# Antibody recognition of an HPt domain

The target was an HPt domain-containing protein from Bacillota, possibly represented here by a single domain. The binder was an antibody Fv, numbered sequentially along each chain.

Target: MQTFKEIFEAYGADYETTMERFMGSEETYREFLDMLFDDDNLANLGEAIESGNLDMAFEAAHTLKGVAGNMGLKRLYEAVCDMVDPLRRREQRNDYDVLYESVKTEFHEVDKLRQSLKKGERI

Starting antibody: VH: EVQLQESGPSLVKPSQTLSLTCSVTGDSFRNNHLNWIRKFPGNKLEYMGYIRKSGSTSYNPSLESRISITRDTSKNQYYLQLNSVTTEDTATYFCARFDLENQGFYWGQGTTLTVSS VL: QAVVTQESALTTSPGETVTLTCRSSTGAVANGYIANWVQEKPDHLFTGLIGGNLERLPGVPARFSGSLIGDKAALTITGAQTEDEAIYFCALGSPSNWVFGGGTKLTVL

Predicted starting complex, target first:
Amino acid sequence: MQTFKEIFEAYGADYETTMERFMGSEETYREFLDMLFDDDNLANLGEAIESGNLDMAFEAAHTLKGVAGNMGLKRLYEAVCDMVDPLRRREQRNDYDVLYESVKTEFHEVDKLRQSLKKGERI
Amino acid sequence: EVQLQESGPSLVKPSQTLSLTCSVTGDSFRNNHLNWIRKFPGNKLEYMGYIRKSGSTSYNPSLESRISITRDTSKNQYYLQLNSVTTEDTATYFCARFDLENQGFYWGQGTTLTVSS
Amino acid sequence: QAVVTQESALTTSPGETVTLTCRSSTGAVANGYIANWVQEKPDHLFTGLIGGNLERLPGVPARFSGSLIGDKAALTITGAQTEDEAIYFCALGSPSNWVFGGGTKLTVL
Repeated sequence: MQTFKEIFEAYGADYETTMERFMGSEETYREFLDMLFDDDNLANLGEAIESGNLDMAFEAAHTLKGVAGNMGLKRLYEAVCDMVDPLRRREQRNDYDVLYESVKTEFHEVDKLRQSLKKGERI
Repeated sequence: EVQLQESGPSLVKPSQTLSLTCSVTGDSFRNNHLNWIRKFPGNKLEYMGYIRKSGSTSYNPSLESRISITRDTSKNQYYLQLNSVTTEDTATYFCARFDLENQGFYWGQGTTLTVSS
Repeated sequence: QAVVTQESALTTSPGETVTLTCRSSTGAVANGYIANWVQEKPDHLFTGLIGGNLERLPGVPARFSGSLIGDKAALTITGAQTEDEAIYFCALGSPSNWVFGGGTKLTVL
């Protein structure tokens, strides 16, 4: 049986810095993490990229970046930043789908973390 | 911009069911964690509960036996029902969206409901 | 069950710095509850000010700031203005369970 801290740091996140933002409450953090997965931002980003709607893509990516940052999800945050920077400028690019696949990969890794935190297991 | 507007009757008799609607308009890219909060006369606020986009709910334990929060996704509307009301349920009722990014509430306009015979 | 306590009333003057506080009967705010600050103006105009991450919500003037001071959540207005006269509520809790304080009436003279 592993502690929340052990699981969280095995994922590669900074427990002390992150929990400060959640007032030391692991249970509150779990509630926010569950809300992230009840949210449509990832799917909305994918739809926006596929349709070429860069305004909607920026909005979805920017929101996901903010949430990932607040929750200390560094790997997801960095993958989303790779999309947010050119989307902020509305750059026409042919690799947004590749960048989106990286975001999906990191989002899946966060889901593994979420499940491990519920079960007390290492990712 | 997401906007929230409560609607429903302004007067309900004791022992009846209070029923209110929250209509949501605007950008659908935001978190849809929709909450009900009421303000009693005298500056007392009470958190009532929420419903997620998935349909899962959580209620204030003090209301759990009487409260139901539901939604109609086709109309982008959320509903509050409170059974067996008394004059103590007289309040201004708000729906509010909790935003995951800034962890704060965006409030509706509020609707005042009086329970009186 | 928790009780959330705020000052009942405070008076300040335009240009002054004023700090409102919020505490829980069940322990220090830093014991795992996040704080929200809400402004009420006449006709039930409720405006969120500070979210659980202690940041301003979009559109909130820079003079409003959220912090922790000792065992309390705090809302500071740096350079108060006459339009800041309002009732300020604190809520403590988590996304699924919130308790509101009784509100602080701020008078700006």

The site was largely helical, with a hydrophobic patch (Phe32, Met35, Leu36, Val67) and acidic residues including Glu31, Asp38 and Asp40. Nothing was measured: all structures and effects on binding were model predictions. Each design was compared with its parent, the best design up to that point.

## 1. Heavy S58V + E101H, light S94R

This design ranked higher than the starting antibody and became the parent. In CDR-L3, light Ser94 had hydrogen-bonded to target Glu31; the longer arginine bonded to Ser25 and Thr28 and packed against Glu27, Thr28 and Glu31. Heavy His101 preserved the glutamate's contacts with target Gly66 and Asn70, while heavy position 58 stayed off the interface. Arginine's reach was a plausible, though not isolated, cause.

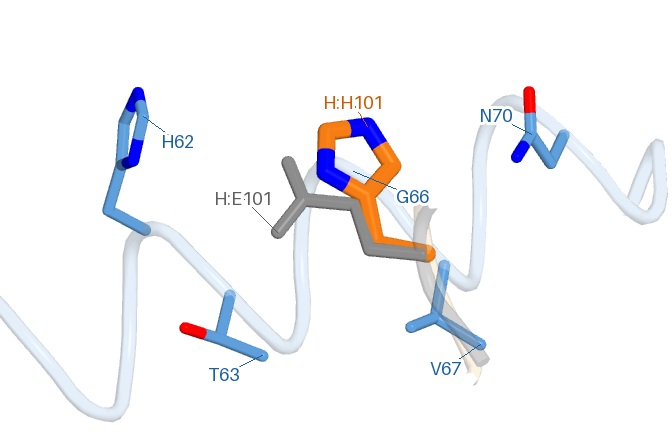
Heavy E101H near target Gly66 and Asn70, with the old side chain gray, the new one orange and target residues blue. Dashes in these pictures mark polar contacts in a single prediction; only those that persist from model to model count as bonds in the text.

## 2. Heavy N32R + N102F

The pair ranked higher and was carried forward. Heavy Asn32, in CDR-H1, had only grazed target Asp39, whereas arginine formed a salt bridge with Asp40. Heavy position 102 made no steady contact with either side chain. Charge pairing probably helped, although an indirect contribution from the phenylalanine remained possible.

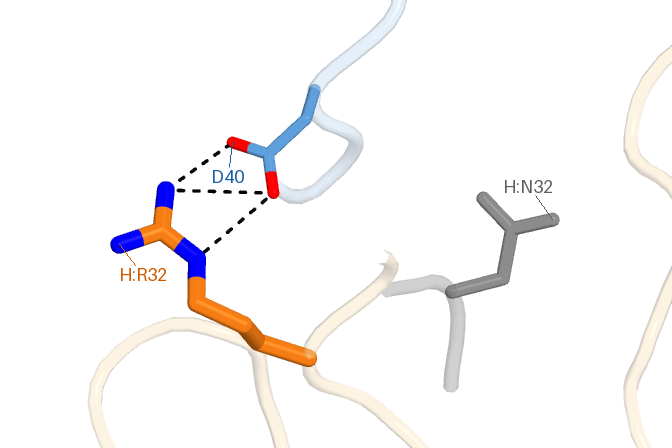
Heavy N32R beside target Asp40, with the old binder laid onto the new pose.

## 3. Heavy F29I, light R94W

The result ranked far lower. Heavy Phe29 had rested on target Asn44, Met56 and Ala60, and light Arg94 had supplied hydrogen bonds. Isoleucine offered less surface and tryptophan no charge, but the model could not place this antibody reliably, leaving the cause unresolved.

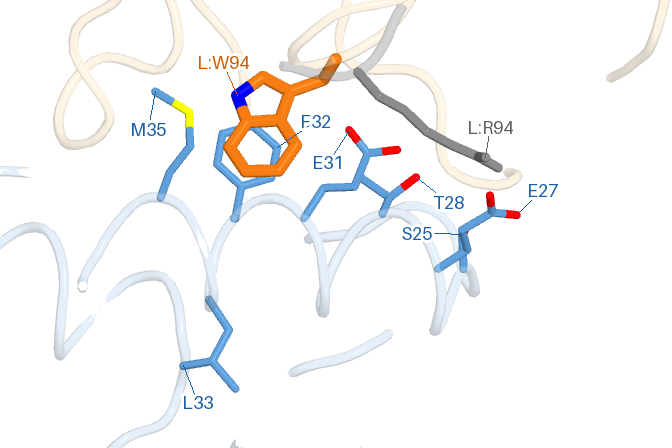
Light R94W near target Glu27, Thr28 and Glu31, with the variant laid onto the parent's pose.

## 4. Heavy R32S, light S96R

These replacements ranked lower. Heavy Ser32 gave up the salt bridge to target Asp40. Light Ser96 had hydrogen-bonded to target Glu31, which arginine scarcely reached despite its complementary charge. Either loss could have mattered.

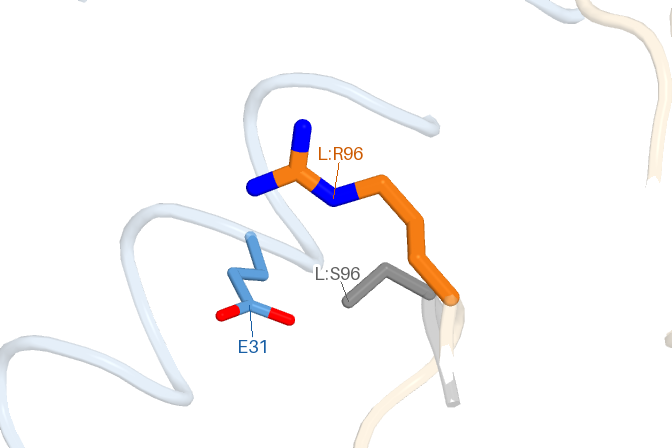
Light S96R beside target Glu31.

## 5. Heavy R30E + L100I, light Y33R

The design ranked below its parent. Heavy Ile100, in CDR-H3, retained leucine's hydrophobic partners, and light position 33 remained marginal. Heavy Glu30 put negative charge near target Asp40, which may have been unfavorable. Hydrogen bonds from light Gly32 and Arg94 to target Thr28 also disappeared, though contacts formed elsewhere.

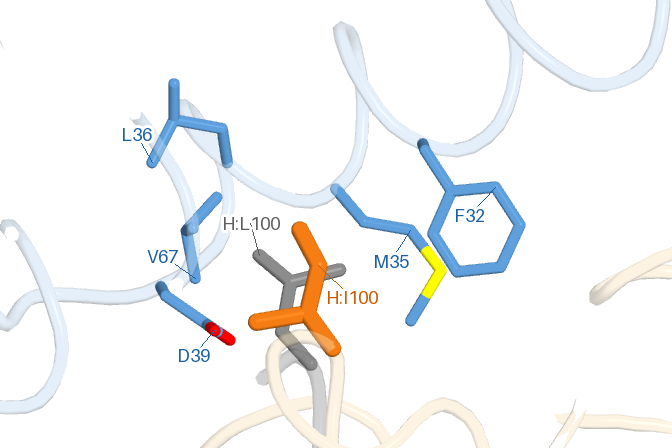
Heavy L100I among target Phe32, Met35, Leu36 and Val67.

## 6. Heavy H33Q, light R94Y

A much lower ranking followed. Light Tyr94 packed only on target Glu31, without arginine's bonds to Ser25 and Thr28. Heavy position 33 made little contact before or after, yet heavy Arg32, Arg52 and Lys53 lost interactions with target Asp38 and Asp40. Both polar flanks thus appeared to loosen.

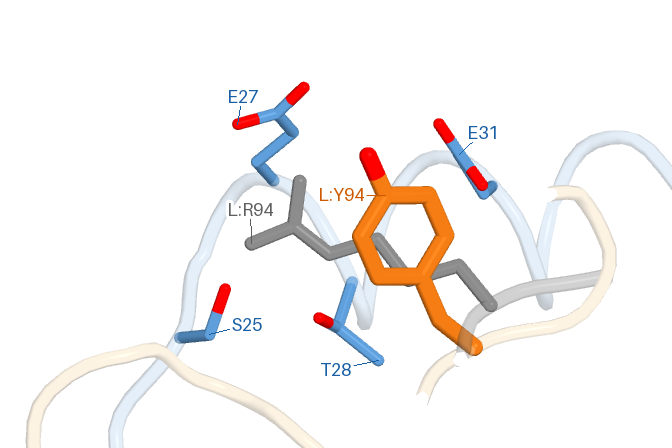
Light R94Y near target Ser25, Glu27, Thr28 and Glu31.

## 7. Heavy Y50F + F98L, light S96L

This combination ranked about level with the parent, which was retained. Heavy Phe50, lacking tyrosine's hydroxyl, exchanged a hydrogen bond to target Asp38 for packing on Met35. The smaller heavy Leu98 kept target Phe32 but lost Met35. Light Leu96 no longer bonded to target Glu31, and heavy Arg32 lost its salt bridge. New contacts from heavy His33 to target Met35 and Asp39 may have compensated.

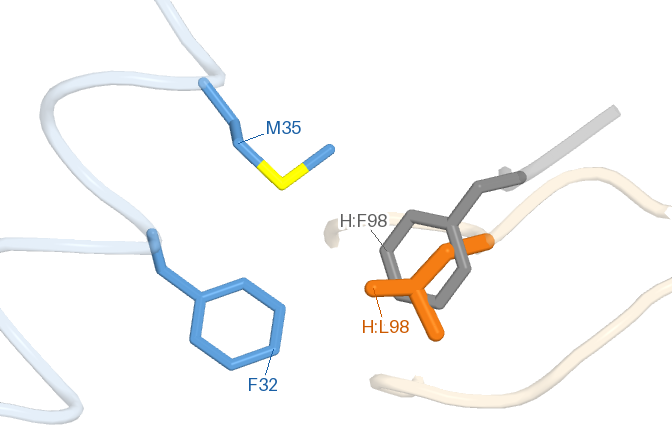
Heavy F98L beside target Phe32 and Met35.

## 8. Heavy R30K + L100I, light R94H

Together these ranked far below the parent. Light His94 hydrogen-bonded to target Glu31 rather than Ser25 and Thr28, and heavy Ile100 lost target Phe32. Heavy Lys30 remained peripheral, but neighboring Phe29 left its target partners. The losses were too dispersed to assign to one replacement.

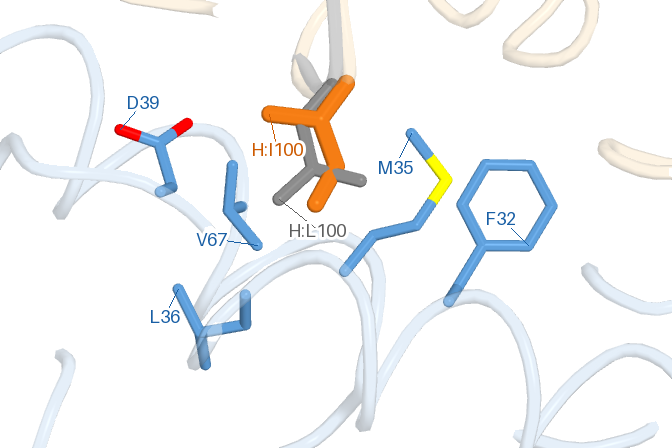
Heavy L100I near target Phe32, Met35, Leu36 and Val67.

## 9. Heavy R30Y, light G32T

The design ranked much lower. Heavy Tyr30 packed on target Glu59 and Thr63, where arginine had merely skirted Asp40, Asn44 and Glu47. In CDR-L1, light Thr32 lost glycine's backbone hydrogen bond to target Thr28, and light Arg94 lost its bond there too. A side chain may have hindered the loop's close approach.

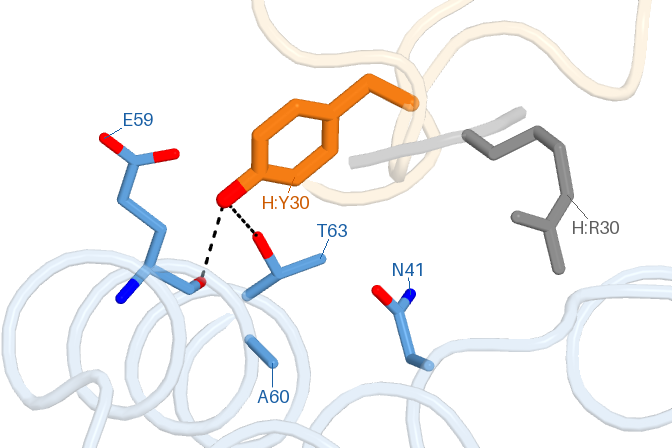
Heavy R30Y near target Glu59 and Thr63, with the old binder laid onto the new pose.

## 10. Heavy F29Y, light Y33E

The ranking was essentially unchanged, and the parent stood. Heavy Tyr29 kept target Asn44 but traded Met56 and Ala60 for packing and a hydrogen bond at Asn41, apparently an even exchange. Light Glu33, like the tyrosine before it, only brushed target Met23.

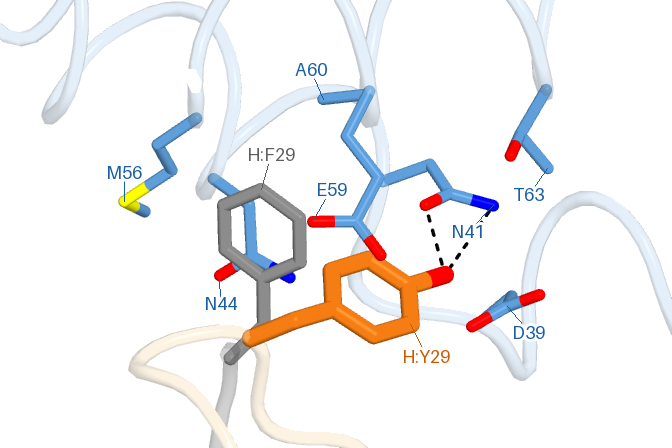
Heavy F29Y among target Asn41, Asn44, Met56 and Ala60.

## 11. Heavy F29L + L100Y, light R94S

This variant ranked far lower, and no dependable binding geometry emerged. It removed heavy Phe29's ring and light Arg94's reach, and put a bulky, partly polar tyrosine where heavy Leu100 had met the hydrophobic patch. Crowding was conceivable but could not be established.

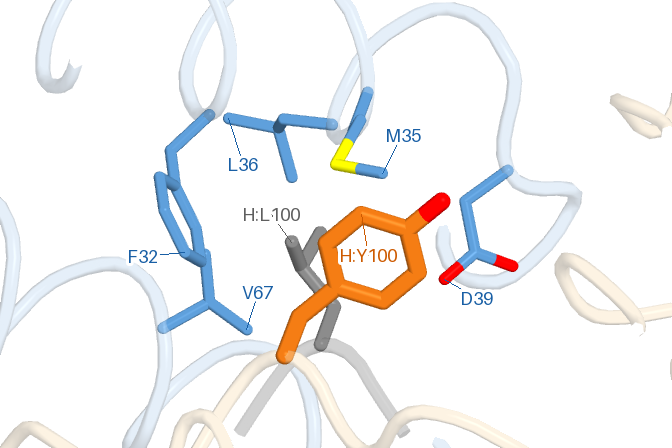
Heavy L100Y near target Phe32, Met35, Leu36 and Val67.

## 12. Heavy T57A, light A35P

The pair ranked higher and became the new parent. Light Pro35 packed on target Met23, which alanine had not steadily touched; its ring may also have stiffened CDR-L1. Heavy position 57 remained out of contact. Heavy Asn31 gained a hydrogen bond to target Asp40, heavy Arg32 switched to Asp39, and heavy His33 packed on Met35, so the benefit may have been partly indirect.

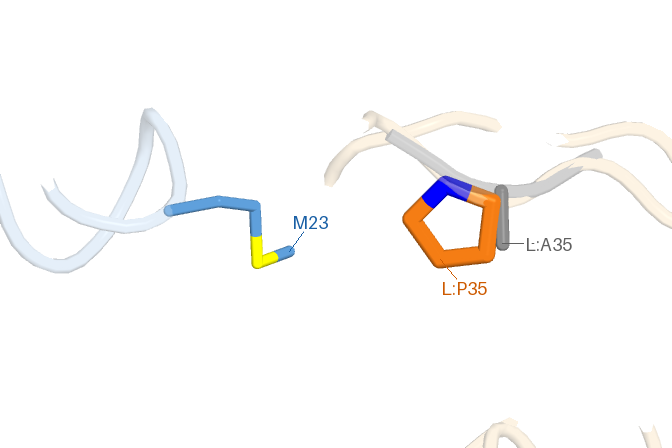
Light A35P beside target Met23.

## 13. Heavy R32F, light G32R + Y33S

Against that parent, the design ranked lower. Heavy Phe32 could not maintain the salt bridge to target Asp39. Light Arg32 lost glycine's backbone bonds to target Met23 and Thr28, while light position 33 stayed marginal. Light Arg94 gained a salt bridge to target Glu31 but lost its bonds to Ser25 and Thr28, suggesting a disturbed light-chain fit.

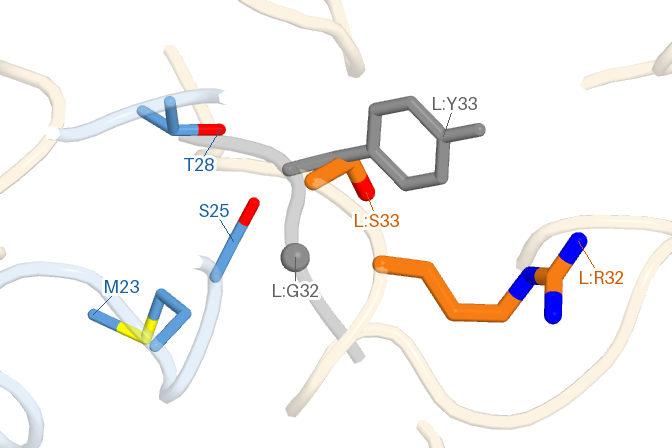
Light G32R + Y33S near target Met23, Ser25 and Thr28.

## 14. Heavy N31S, light Y33L + S96G

These changes also ranked lower. The shorter heavy Ser31 lost asparagine's bond to target Asp40, and adjacent Arg32 lost its salt bridge. Light Gly96 left target Glu31 without its serine partner, while light Leu33 stayed peripheral. The combined polar losses probably accounted for the decline.

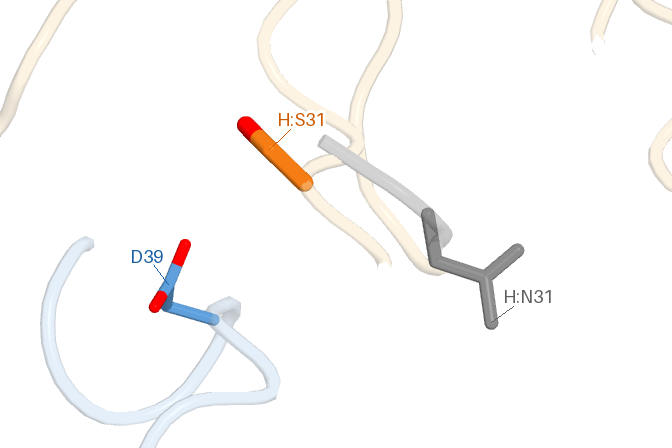
Heavy N31S near target Asp39, with the old binder laid onto the new pose.

## 15. Heavy N31K + L34W, light V29G

This design ranked higher and replaced the parent. Heavy Lys31 exchanged asparagine's hydrogen bond to target Asp40 for a salt bridge to Glu59, while heavy Arg30 and Arg32 both paired with Asp40. Heavy position 34 and light position 29 made no steady contact before or after, but might have reshaped their loops. Better charge complementarity was a likely, though not isolated, explanation.

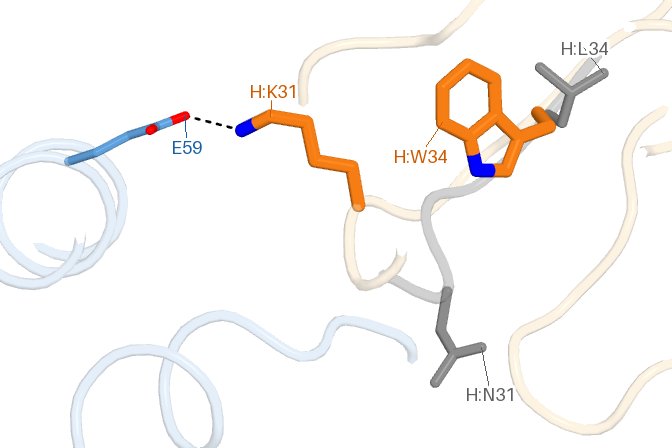
Heavy N31K + L34W near target Glu59, with the old binder laid onto the new pose.

## What the target asked of a binder

Design 15 was the best overall, combining the replacements of designs 1, 2, 12 and 15. It ranked far above the start, with a confidently predicted interface.

Final antibody: VH: EVQLQESGPSLVKPSQTLSLTCSVTGDSFRKRHWNWIRKFPGNKLEYMGYIRKSGSAVYNPSLESRISITRDTSKNQYYLQLNSVTTEDTATYFCARFDLHFQGFYWGQGTTLTVSS VL: QAVVTQESALTTSPGETVTLTCRSSTGAGANGYIPNWVQEKPDHLFTGLIGGNLERLPGVPARFSGSLIGDKAALTITGAQTEDEAIYFCALGRPSNWVFGGGTKLTVL

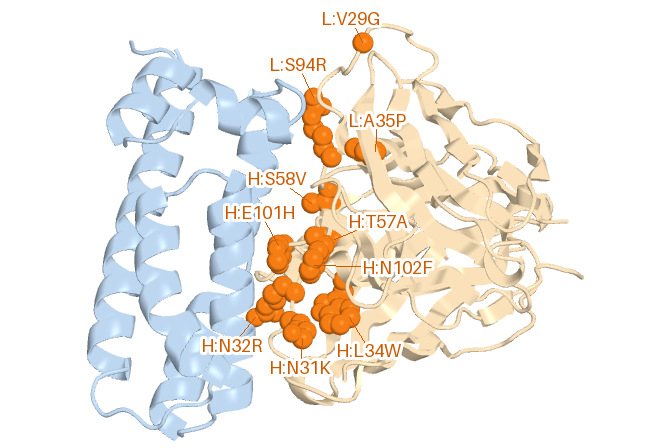
The final complex, with the target pale blue, the binder pale orange and side chains differing from the start as orange spheres.

The predictions favored a hydrophobic center with positively charged flanks. Heavy Phe98 and Leu100, with light Ile34 and Pro95, covered the patch around target Phe32. Long basic side chains at heavy 30, 31, 32 and 53 met target Asp40, Glu47 and Glu59. On the other flank, light Arg94 paired with target Glu27 and Thr28, while the small light Gly32 and Ser96 hydrogen-bonded to Thr28 and Glu31, respectively.

The predictions argued most consistently against replacing light Arg94: every design that did so ranked far lower. They also disfavored side chains at light 32, loss of charge at heavy 32, acid at heavy 30, and isoleucine or tyrosine at heavy 100. Because replacements always came in groups, these preferences remained inferences about individual positions.